Q: A tryptophan on a strand, with charged residues nearby, marks one patch of a putative extradiol-family dioxygenase from Opitutaceae. How does this nanobody meet that patch?

Target: MKHLLEDIAFIVYPVSDVARARAFYSGVLELAETANRDNAWVEYDIGHGTLAITHTFEHLQPGARGAVVAVEMADLDAVASILERKGIPWATGPFDSPACRGGSIRDPDGNELILHQRKNK

Starting nanobody: QVQLQESGGGLVQAGDSLRLSCTTSGSVSSILLTGWFRQAPGEEREFGASIDWRGGAKYADSVKGRFTISRDNAKNTVYLQMNSLKAEDTAVYYCAAITFSSSGRSVIDMYWGQGTQVTVSS

The predicted pose of the binder on its target:
Amino acid sequence: MKHLLEDIAFIVYPVSDVARARAFYSGVLELAETANRDNAWVEYDIGHGTLAITHTFEHLQPGARGAVVAVEMADLDAVASILERKGIPWATGPFDSPACRGGSIRDPDGNELILHQRKNK
Amino acid sequence: QVQLQESGGGLVQAGDSLRLSCTTSGSVSSILLTGWFRQAPGEEREFGASIDWRGGAKYADSVKGRFTISRDNAKNTVYLQMNSLKAEDTAVYYCAAITFSSSGRSVIDMYWGQGTQVTVSS
Repeated sequence: MKHLLEDIAFIVYPVSDVARARAFYSGVLELAETANRDNAWVEYDIGHGTLAITHTFEHLQPGARGAVVAVEMADLDAVASILERKGIPWATGPFDSPACRGGSIRDPDGNELILHQRKNK
Repeated sequence: QVQLQESGGGLVQAGDSLRLSCTTSGSVSSILLTGWFRQAPGEEREFGASIDWRGGAKYADSVKGRFTISRDNAKNTVYLQMNSLKAEDTAVYYCAAITFSSSGRSVIDMYWGQGTQVTVSS
């Protein structure tokens, strides 16, 4: 499949309460909500892909260990200032390495989002 | 495009059982999940149960242990077996399906049936 893959199309994060999760993603993080299917499935624009939240799939467990989305951002300091004003603590980090800097936050269901900034652009 | 038709609603007494059916047609091979939602008068529509393409079933806390969702793929039909019915189960029950979107503007589309009334008298 080399050279046939193009992008990550979407990531699905399971939540137990979509209204509460929307308060975090739409309200606190102010992500652009690009679709809402009667609060059974909600989609957010994260740049070159979509983050979806849902409560309806049995095999998707809220806050489970496993794969984690890392979102690339141009200005981590601006994001960190927003997190501080909104009272969102770092779940891990912040960290600063030769290649990148960042940390992670958690939504109300414990799903982790890594906030990442590359240094070598 | 998916069409859904519910059947099996009616008037029953508390403690009775009832089975709802949801028959799907159209692009049925695109269905990722079929579910049952319900809406009592003056209330918001609430999730009841779902069954996904892997056969995984999920239930709202209010119906766990009393309701069972199942699927017959040969008939394109999803069933909701409702046991030990209570007056608070009185609602219009809607079948819904989640599919991958055909438009490309979103990841999924969601389709609804017309609803079937379930009335549980005490």

A: Every structure and outcome here is computed, not measured. Numbering is sequential along each chain, not by an antibody scheme. The nanobody's CDR3 lies along the target's strand residues R37, W41 (that tryptophan) and E43, and reaches F10. CDR1 and CDR2 meet a target loop made of H55, T56, F57, E58 and H59. All substitutions are in the nanobody, and each trial is compared with the running best.

Q: What do W53Y and I98M do in trial 1?

A: They are predicted to strengthen binding and are carried forward. In CDR2, Y53 lies against the target's F57 and H59 as tryptophan did. In CDR3, I98 only grazed the target's T56, whereas the longer, flexible methionine reaches A40, W41 and F57. That nonpolar contact may explain the gain, though neither substitution is tested alone. Framework R45 also gains a salt bridge to the target's D38.

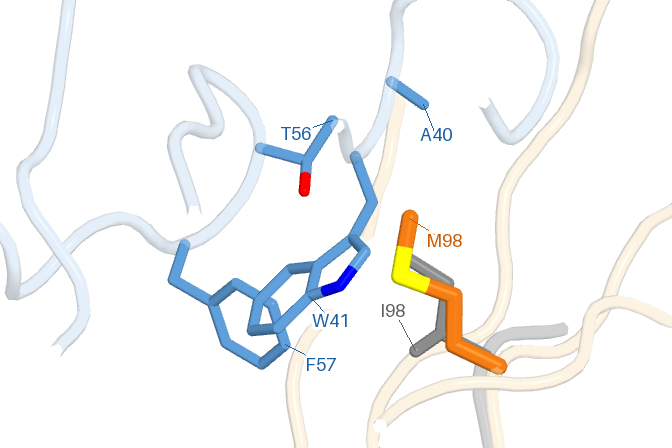
I98M with target A40, W41, T56 and F57, showing the old side chain in gray, the new in orange and target residues in blue. In every panel, a dashed line is a polar contact in that particular model; the text counts only contacts that most of the models share.

Q: Trial 2 combines Y53P, I108L, D109F and M110L. What happens?

A: Binding is predicted to weaken sharply, and no reliable complex emerges. Proline removes the aromatic ring beside the target's F57 and H59. The other substitutions alter a CDR3 stretch that held the target's R37 through I108's backbone, D109's charge and M110's side chain. Any could be responsible.

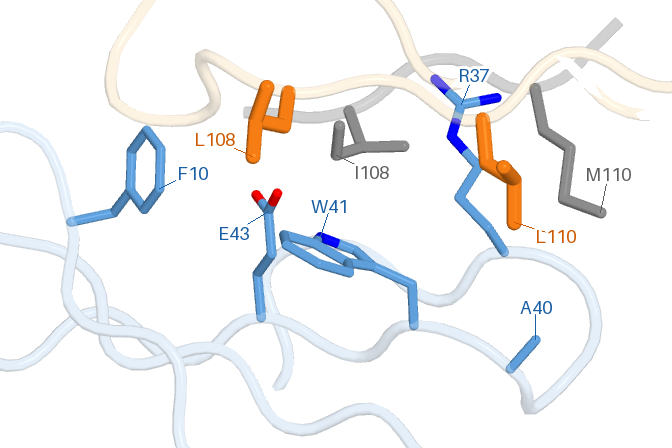
I108L and M110L with target F10, R37, A40, W41 and E43.

Q: And S106H, V107I, I108Q and D109Y in trial 3?

A: The set underperforms badly in silico. H106 trades serine's hydrogen bond to the target's R37 for one to E43, and Y109 gives up the salt bridge to R37. I107 loses the target's W41, and Q108 loses a backbone bond to E43. CDR3's hold on the strands appears to loosen.

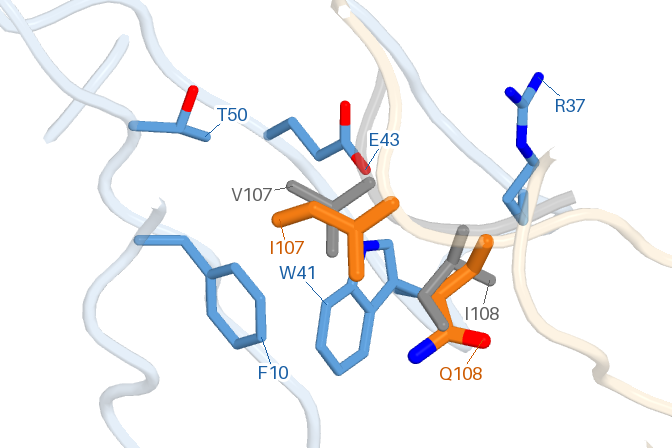
V107I and I108Q with target F10, R37, W41, E43 and T50.

Q: How do S50Y and V107L fare in trial 4?

A: The calculation strongly disfavors them. L107 keeps valine's contacts with the target's F10, W41, E43 and T50. In CDR2, Y50 replaces serine's hydrogen bond to the target's T56 backbone with bulk against H55 and T56, and the nanobody's R45 loses its salt bridge. The larger side chains may shift the fit.

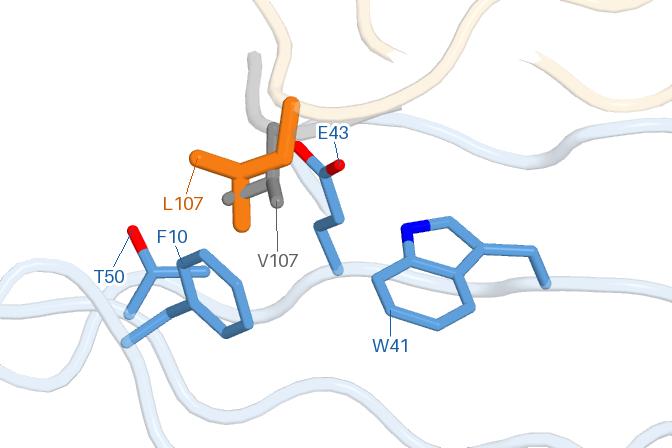
V107L with target F10, W41, E43 and T50.

Q: What about K58L with V107F in trial 5?

A: This variant is less likely to bind, by the model. CDR2's K58 bonded to the target's H55 backbone and lay along T56, F57 and E58. Leucine has no amine to donate that bond and touches only T56. F107 reaches the target's A9 but leaves W41.

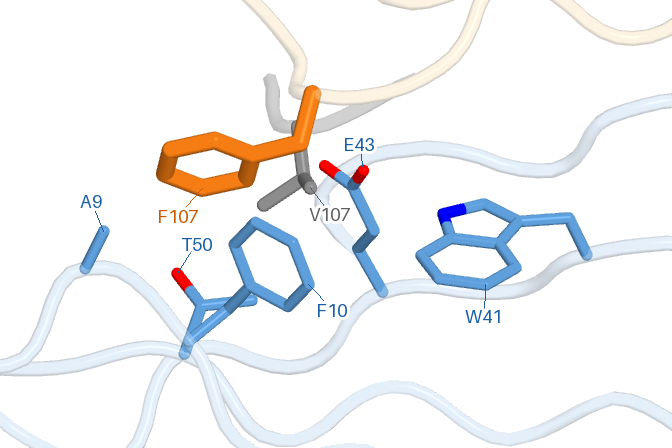
V107F with target A9, F10, W41, E43 and T50.

Q: Trial 6 brings L33F and V107R. With what result?

A: They are predicted to diminish binding. In CDR1, F33 keeps leucine's contact with the target's T56 but loses F57. R107 forms hydrogen bonds to the target's T50 and A9 backbone, yet loses W41. New polar bonds may be a poor exchange for nonpolar contact with these rings.

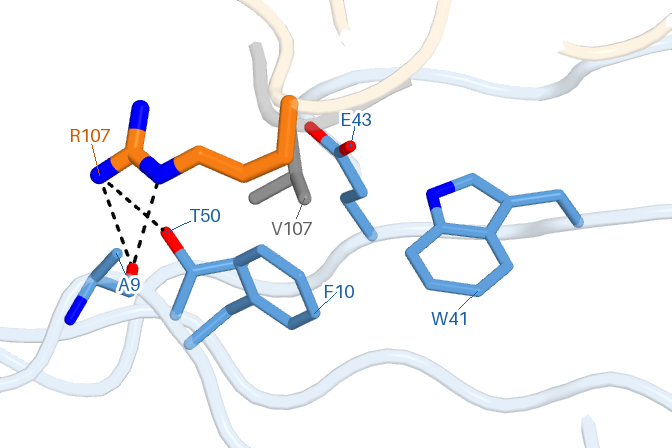
V107R with target A9, F10, W41, E43 and T50.

Q: What comes of L33T, R54Y, G56D and D109G in trial 7?

A: The variant is far less likely to bind, by the model, and cannot be placed with confidence. It changes L33's contact with the target's T56 and F57, R54's with H59, and D109's salt bridge to R37. It also puts an acid near the target's E58, where repulsion is possible.

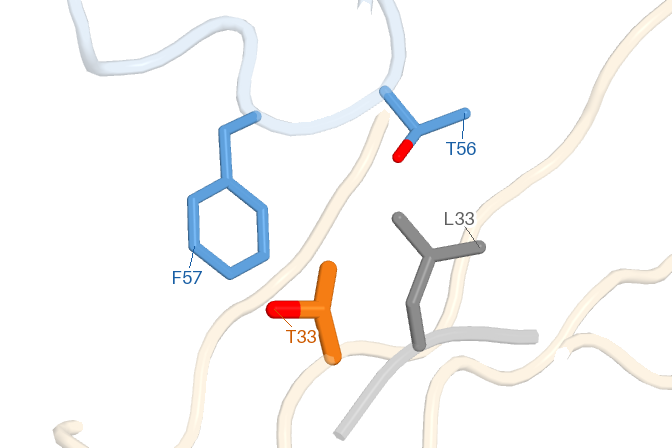
L33T with target T56 and F57.

Q: And M98V with S106K in trial 8?

A: The pair underperforms in silico. The shorter V98 loses methionine's contacts with the target's A40, W41 and F57. K106 bonds to the target's T34 backbone but sets a positive charge near R37, where serine had a hydrogen bond. Both changes plausibly contribute.

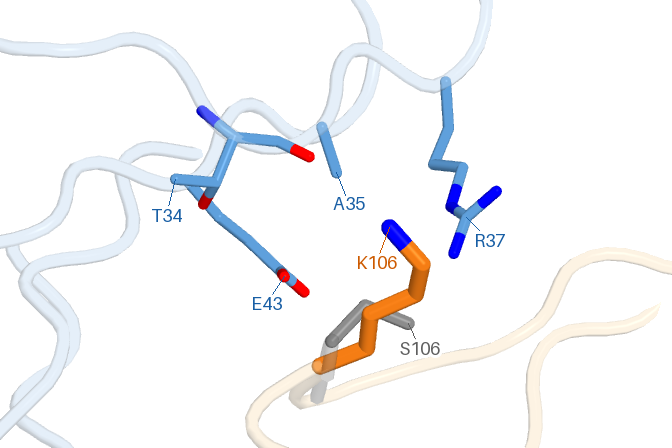
S106K with target T34, A35, R37 and E43.

Q: Trial 9 has S50Y, A57F, M98Y and F100Y. How does it compare?

A: It is disfavored by the calculation. Y50 now bonds to the backbone of the target's F57 and E58 instead of T56, while the nanobody's new F57 only brushes E58, as alanine did. Y98 keeps the target's W41 and F57 but exchanges A40 for T56, and Y100 draws away from F10. The added bulk seems to rearrange contacts without improving them.

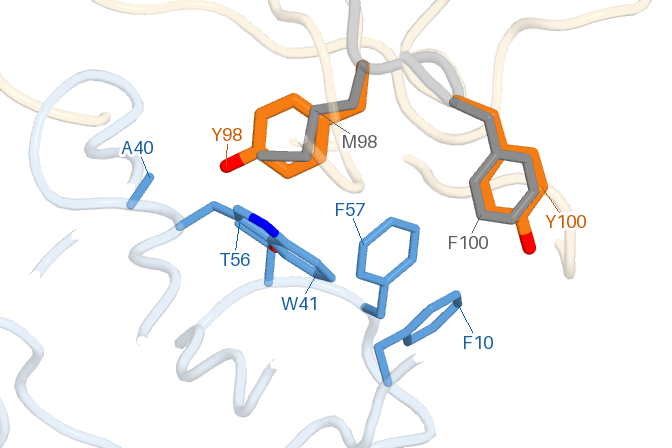
M98Y and F100Y with target F10, A40, W41, T56 and F57.

Q: What do K58G and I108E do in trial 10?

A: Predicted binding weakens greatly, with no dependable arrangement of the two proteins. Glycine removes the side chain that ran along the target's H55 loop. Glutamate replaces a nonpolar partner of the target's W41 with a negative charge near E43, probably a poor match.

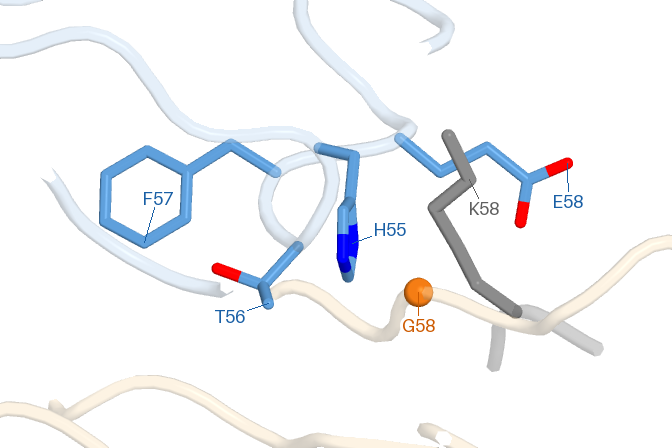
K58G with target H55, T56, F57 and E58.

Q: How about L33F, R54K, G56Q and V107P in trial 11?

A: They underperform by a wide margin in silico. F33 and K54 keep their predecessors' partners and Q56 adds little, but the nanobody's Y53 leaves the target's F57 and H59. P107 loses the target's W41 and T50 and, lacking an amide hydrogen, cannot make valine's backbone bond to E43.

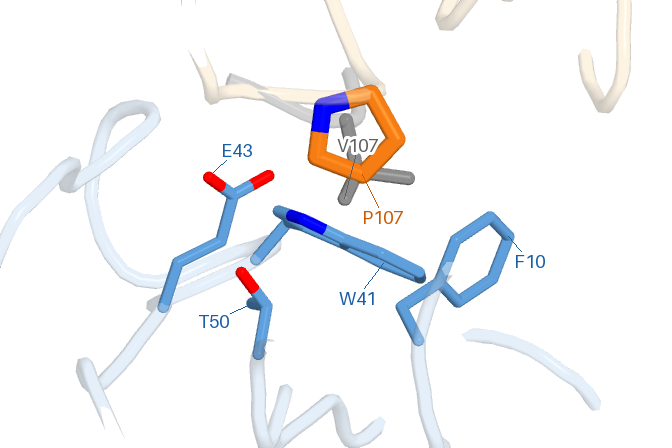
V107P with target F10, W41, E43 and T50.

Q: Trial 12 introduces L33R, R54K, G56N and M98R. What follows?

A: The calculation heavily disfavors them and settles on no credible complex. Arginines replace two nonpolar side chains that met the target's F57, one of which also met A40 and W41. Burying charge there is probably costly, though the CDR2 substitutions, near the target's E58 and H59, may share the blame.

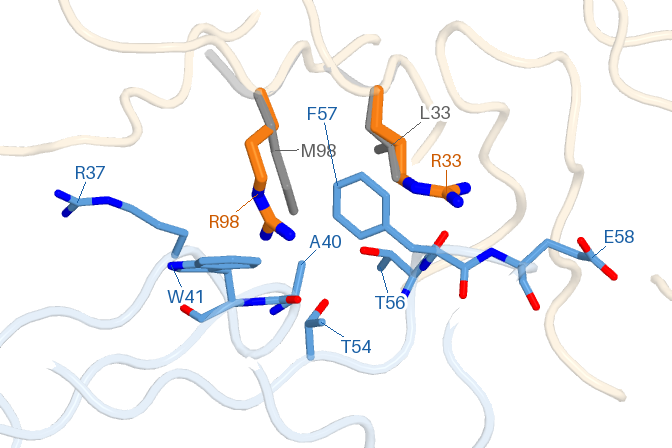
M98R and L33R, laid onto the earlier design's pose, with target R37, A40, W41, T56 and F57.

Q: And V28T, L33V, G104R and S106T in trial 13?

A: These are predicted to boost binding, and the variant becomes the running best. T106 keeps serine's hydrogen bond to the target's R37 and adds one to E43, which suits a hydroxyl that can both accept and donate. V33 retains the target's T56 and F57, while positions 28 and 104 make no lasting contact before or after. The nanobody's S50 loses its bond to the target's T56. T106 is a plausible source of the gain, but is not isolated.

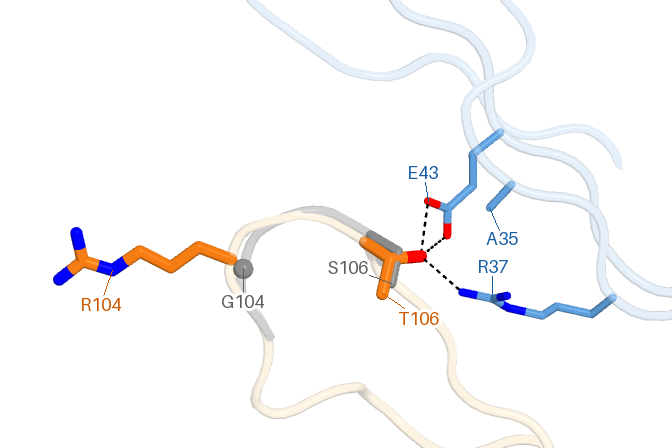
S106T and G104R with target A35, R37 and E43.

Q: What do D52S and R54D change in trial 14?

A: The calculation disfavors this CDR2 pair. S52 stays against the target's F57 but loses aspartate's hydrogen bond to the E58 backbone. D54 bonds to the target's H59 where arginine rested against it, which apparently does not compensate.

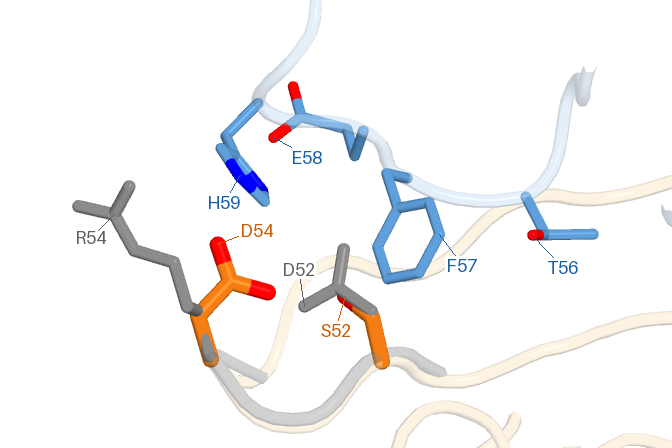
D52S and R54D with target T56, F57, E58 and H59.

Q: Trial 15 tries V33T, S50A, R54N and V107P. How does it go?

A: Binding is predicted to diminish steeply. T33 loses the target's T56, A50 gives up a faint contact there, and N54 bonds to H59. P107 again loses the target's W41 and T50, and the backbone bonds from both 107 and 108 to E43 disappear, suggesting that proline disrupts this stretch.

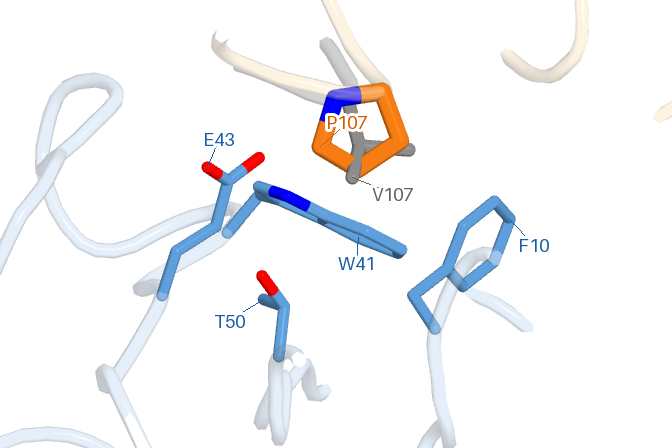
V107P with target F10, W41, E43 and T50.

Q: What about F100E and R105N in trial 16?

A: Predicted binding is essentially unchanged, so the running best stays. E100 gives up phenylalanine's contact with the target's F10, and N105, like arginine, only skims E43. The ring at 100 may be dispensable, or M98's renewed contact with the target's F57 may offset its loss.

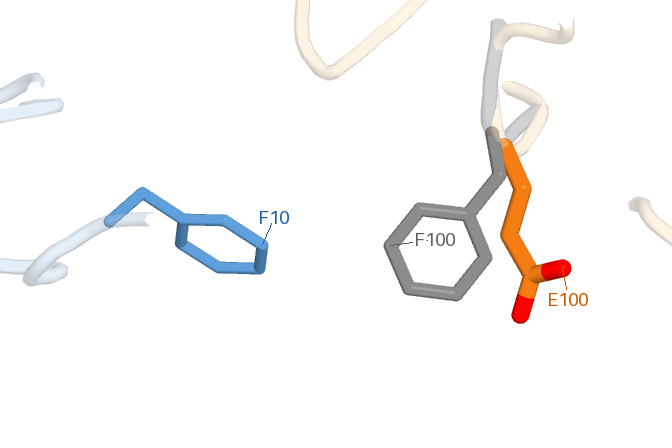
F100E with target F10.

Q: And V33F, D52N, I108F and D109E in trial 17?

A: The model finds binding much less likely and offers no trustworthy placement. Large rings replace aliphatic side chains beside the target's F57 and W41, where they may crowd the interface. N52 removes a charge near the target's H55 loop. D109 had only slight contact with the target's R37 by now, so its replacement is hard to judge.

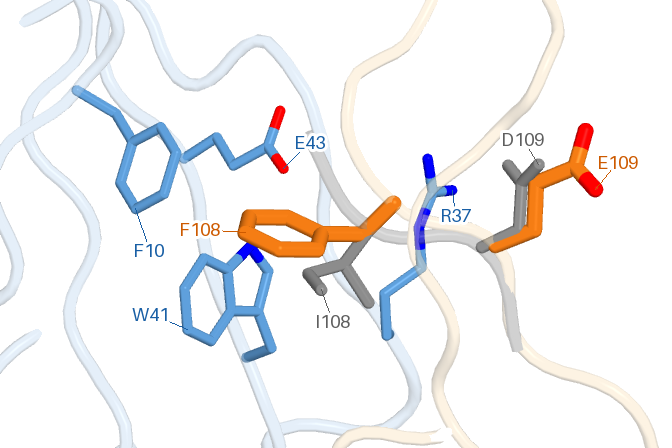
I108F and D109E, laid onto the earlier design's pose, with target F10, R37, W41 and E43.

Q: What do S50K and T106I do in trial 18?

A: They greatly underperform in silico. I106 touches the target's A35 but has no hydroxyl to bond with R37 and E43. K50, where serine made little contact, gains bonds to the target's H55, while the nanobody's F47 and K58 lose contacts with that loop. The lost hydroxyl and the displaced neighbors may both matter.

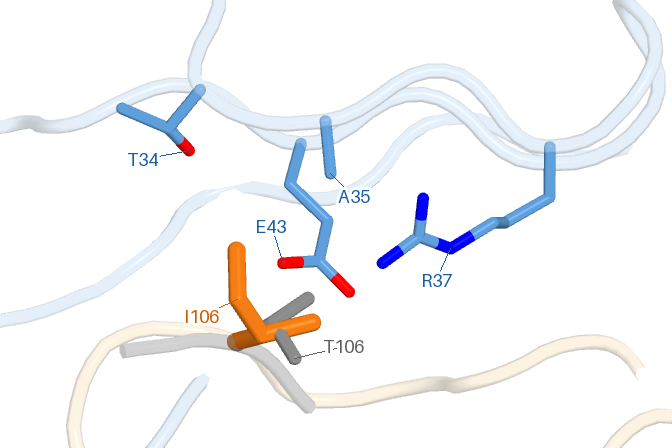
T106I with target T34, A35, R37 and E43.

Q: Which design is best overall?

A: The one from trial 13, carrying V28T, L33V, W53Y, I98M, G104R and S106T. It far outperforms the start in silico, and its predicted interface is moderately confident.

Final nanobody: QVQLQESGGGLVQAGDSLRLSCTTSGSTSSILVTGWFRQAPGEEREFGASIDYRGGAKYADSVKGRFTISRDNAKNTVYLQMNSLKAEDTAVYYCAAMTFSSSRRTVIDMYWGQGTQVTVSS

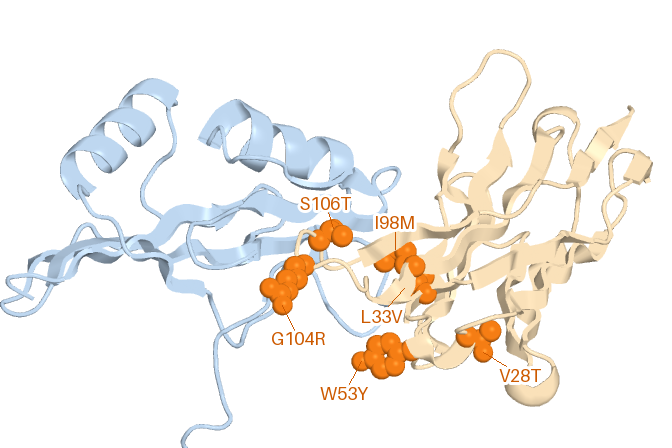
The final complex, with the target in pale blue, the nanobody in pale orange and side chains that differ from the start as orange spheres.

Q: What does this target want from a binder?

A: Substitutions come in groups, so each preference is an inference. In CDR3, the predictions favor a small hydroxyl side chain at 106 for the target's R37 and E43. They favor valine at 107 and isoleucine at 108, with side chains against the target's W41 and backbones bonded to E43, and a flexible nonpolar methionine at 98 reaching A40 and W41.

For the target's H55 loop, they favor a modest aliphatic residue at 33 and an aromatic at 53 against F57, with aspartate at 52 and lysine at 58 bonding to the loop's backbone. Position 100 appears more tolerant.

The calculation disfavors variants with proline or larger side chains at 107, bulk at 50, rings or charge at 33, arginine at 98 or lysine at 106. Every variant replacing I108 or D109 also fares poorly, so the predictions favor keeping both.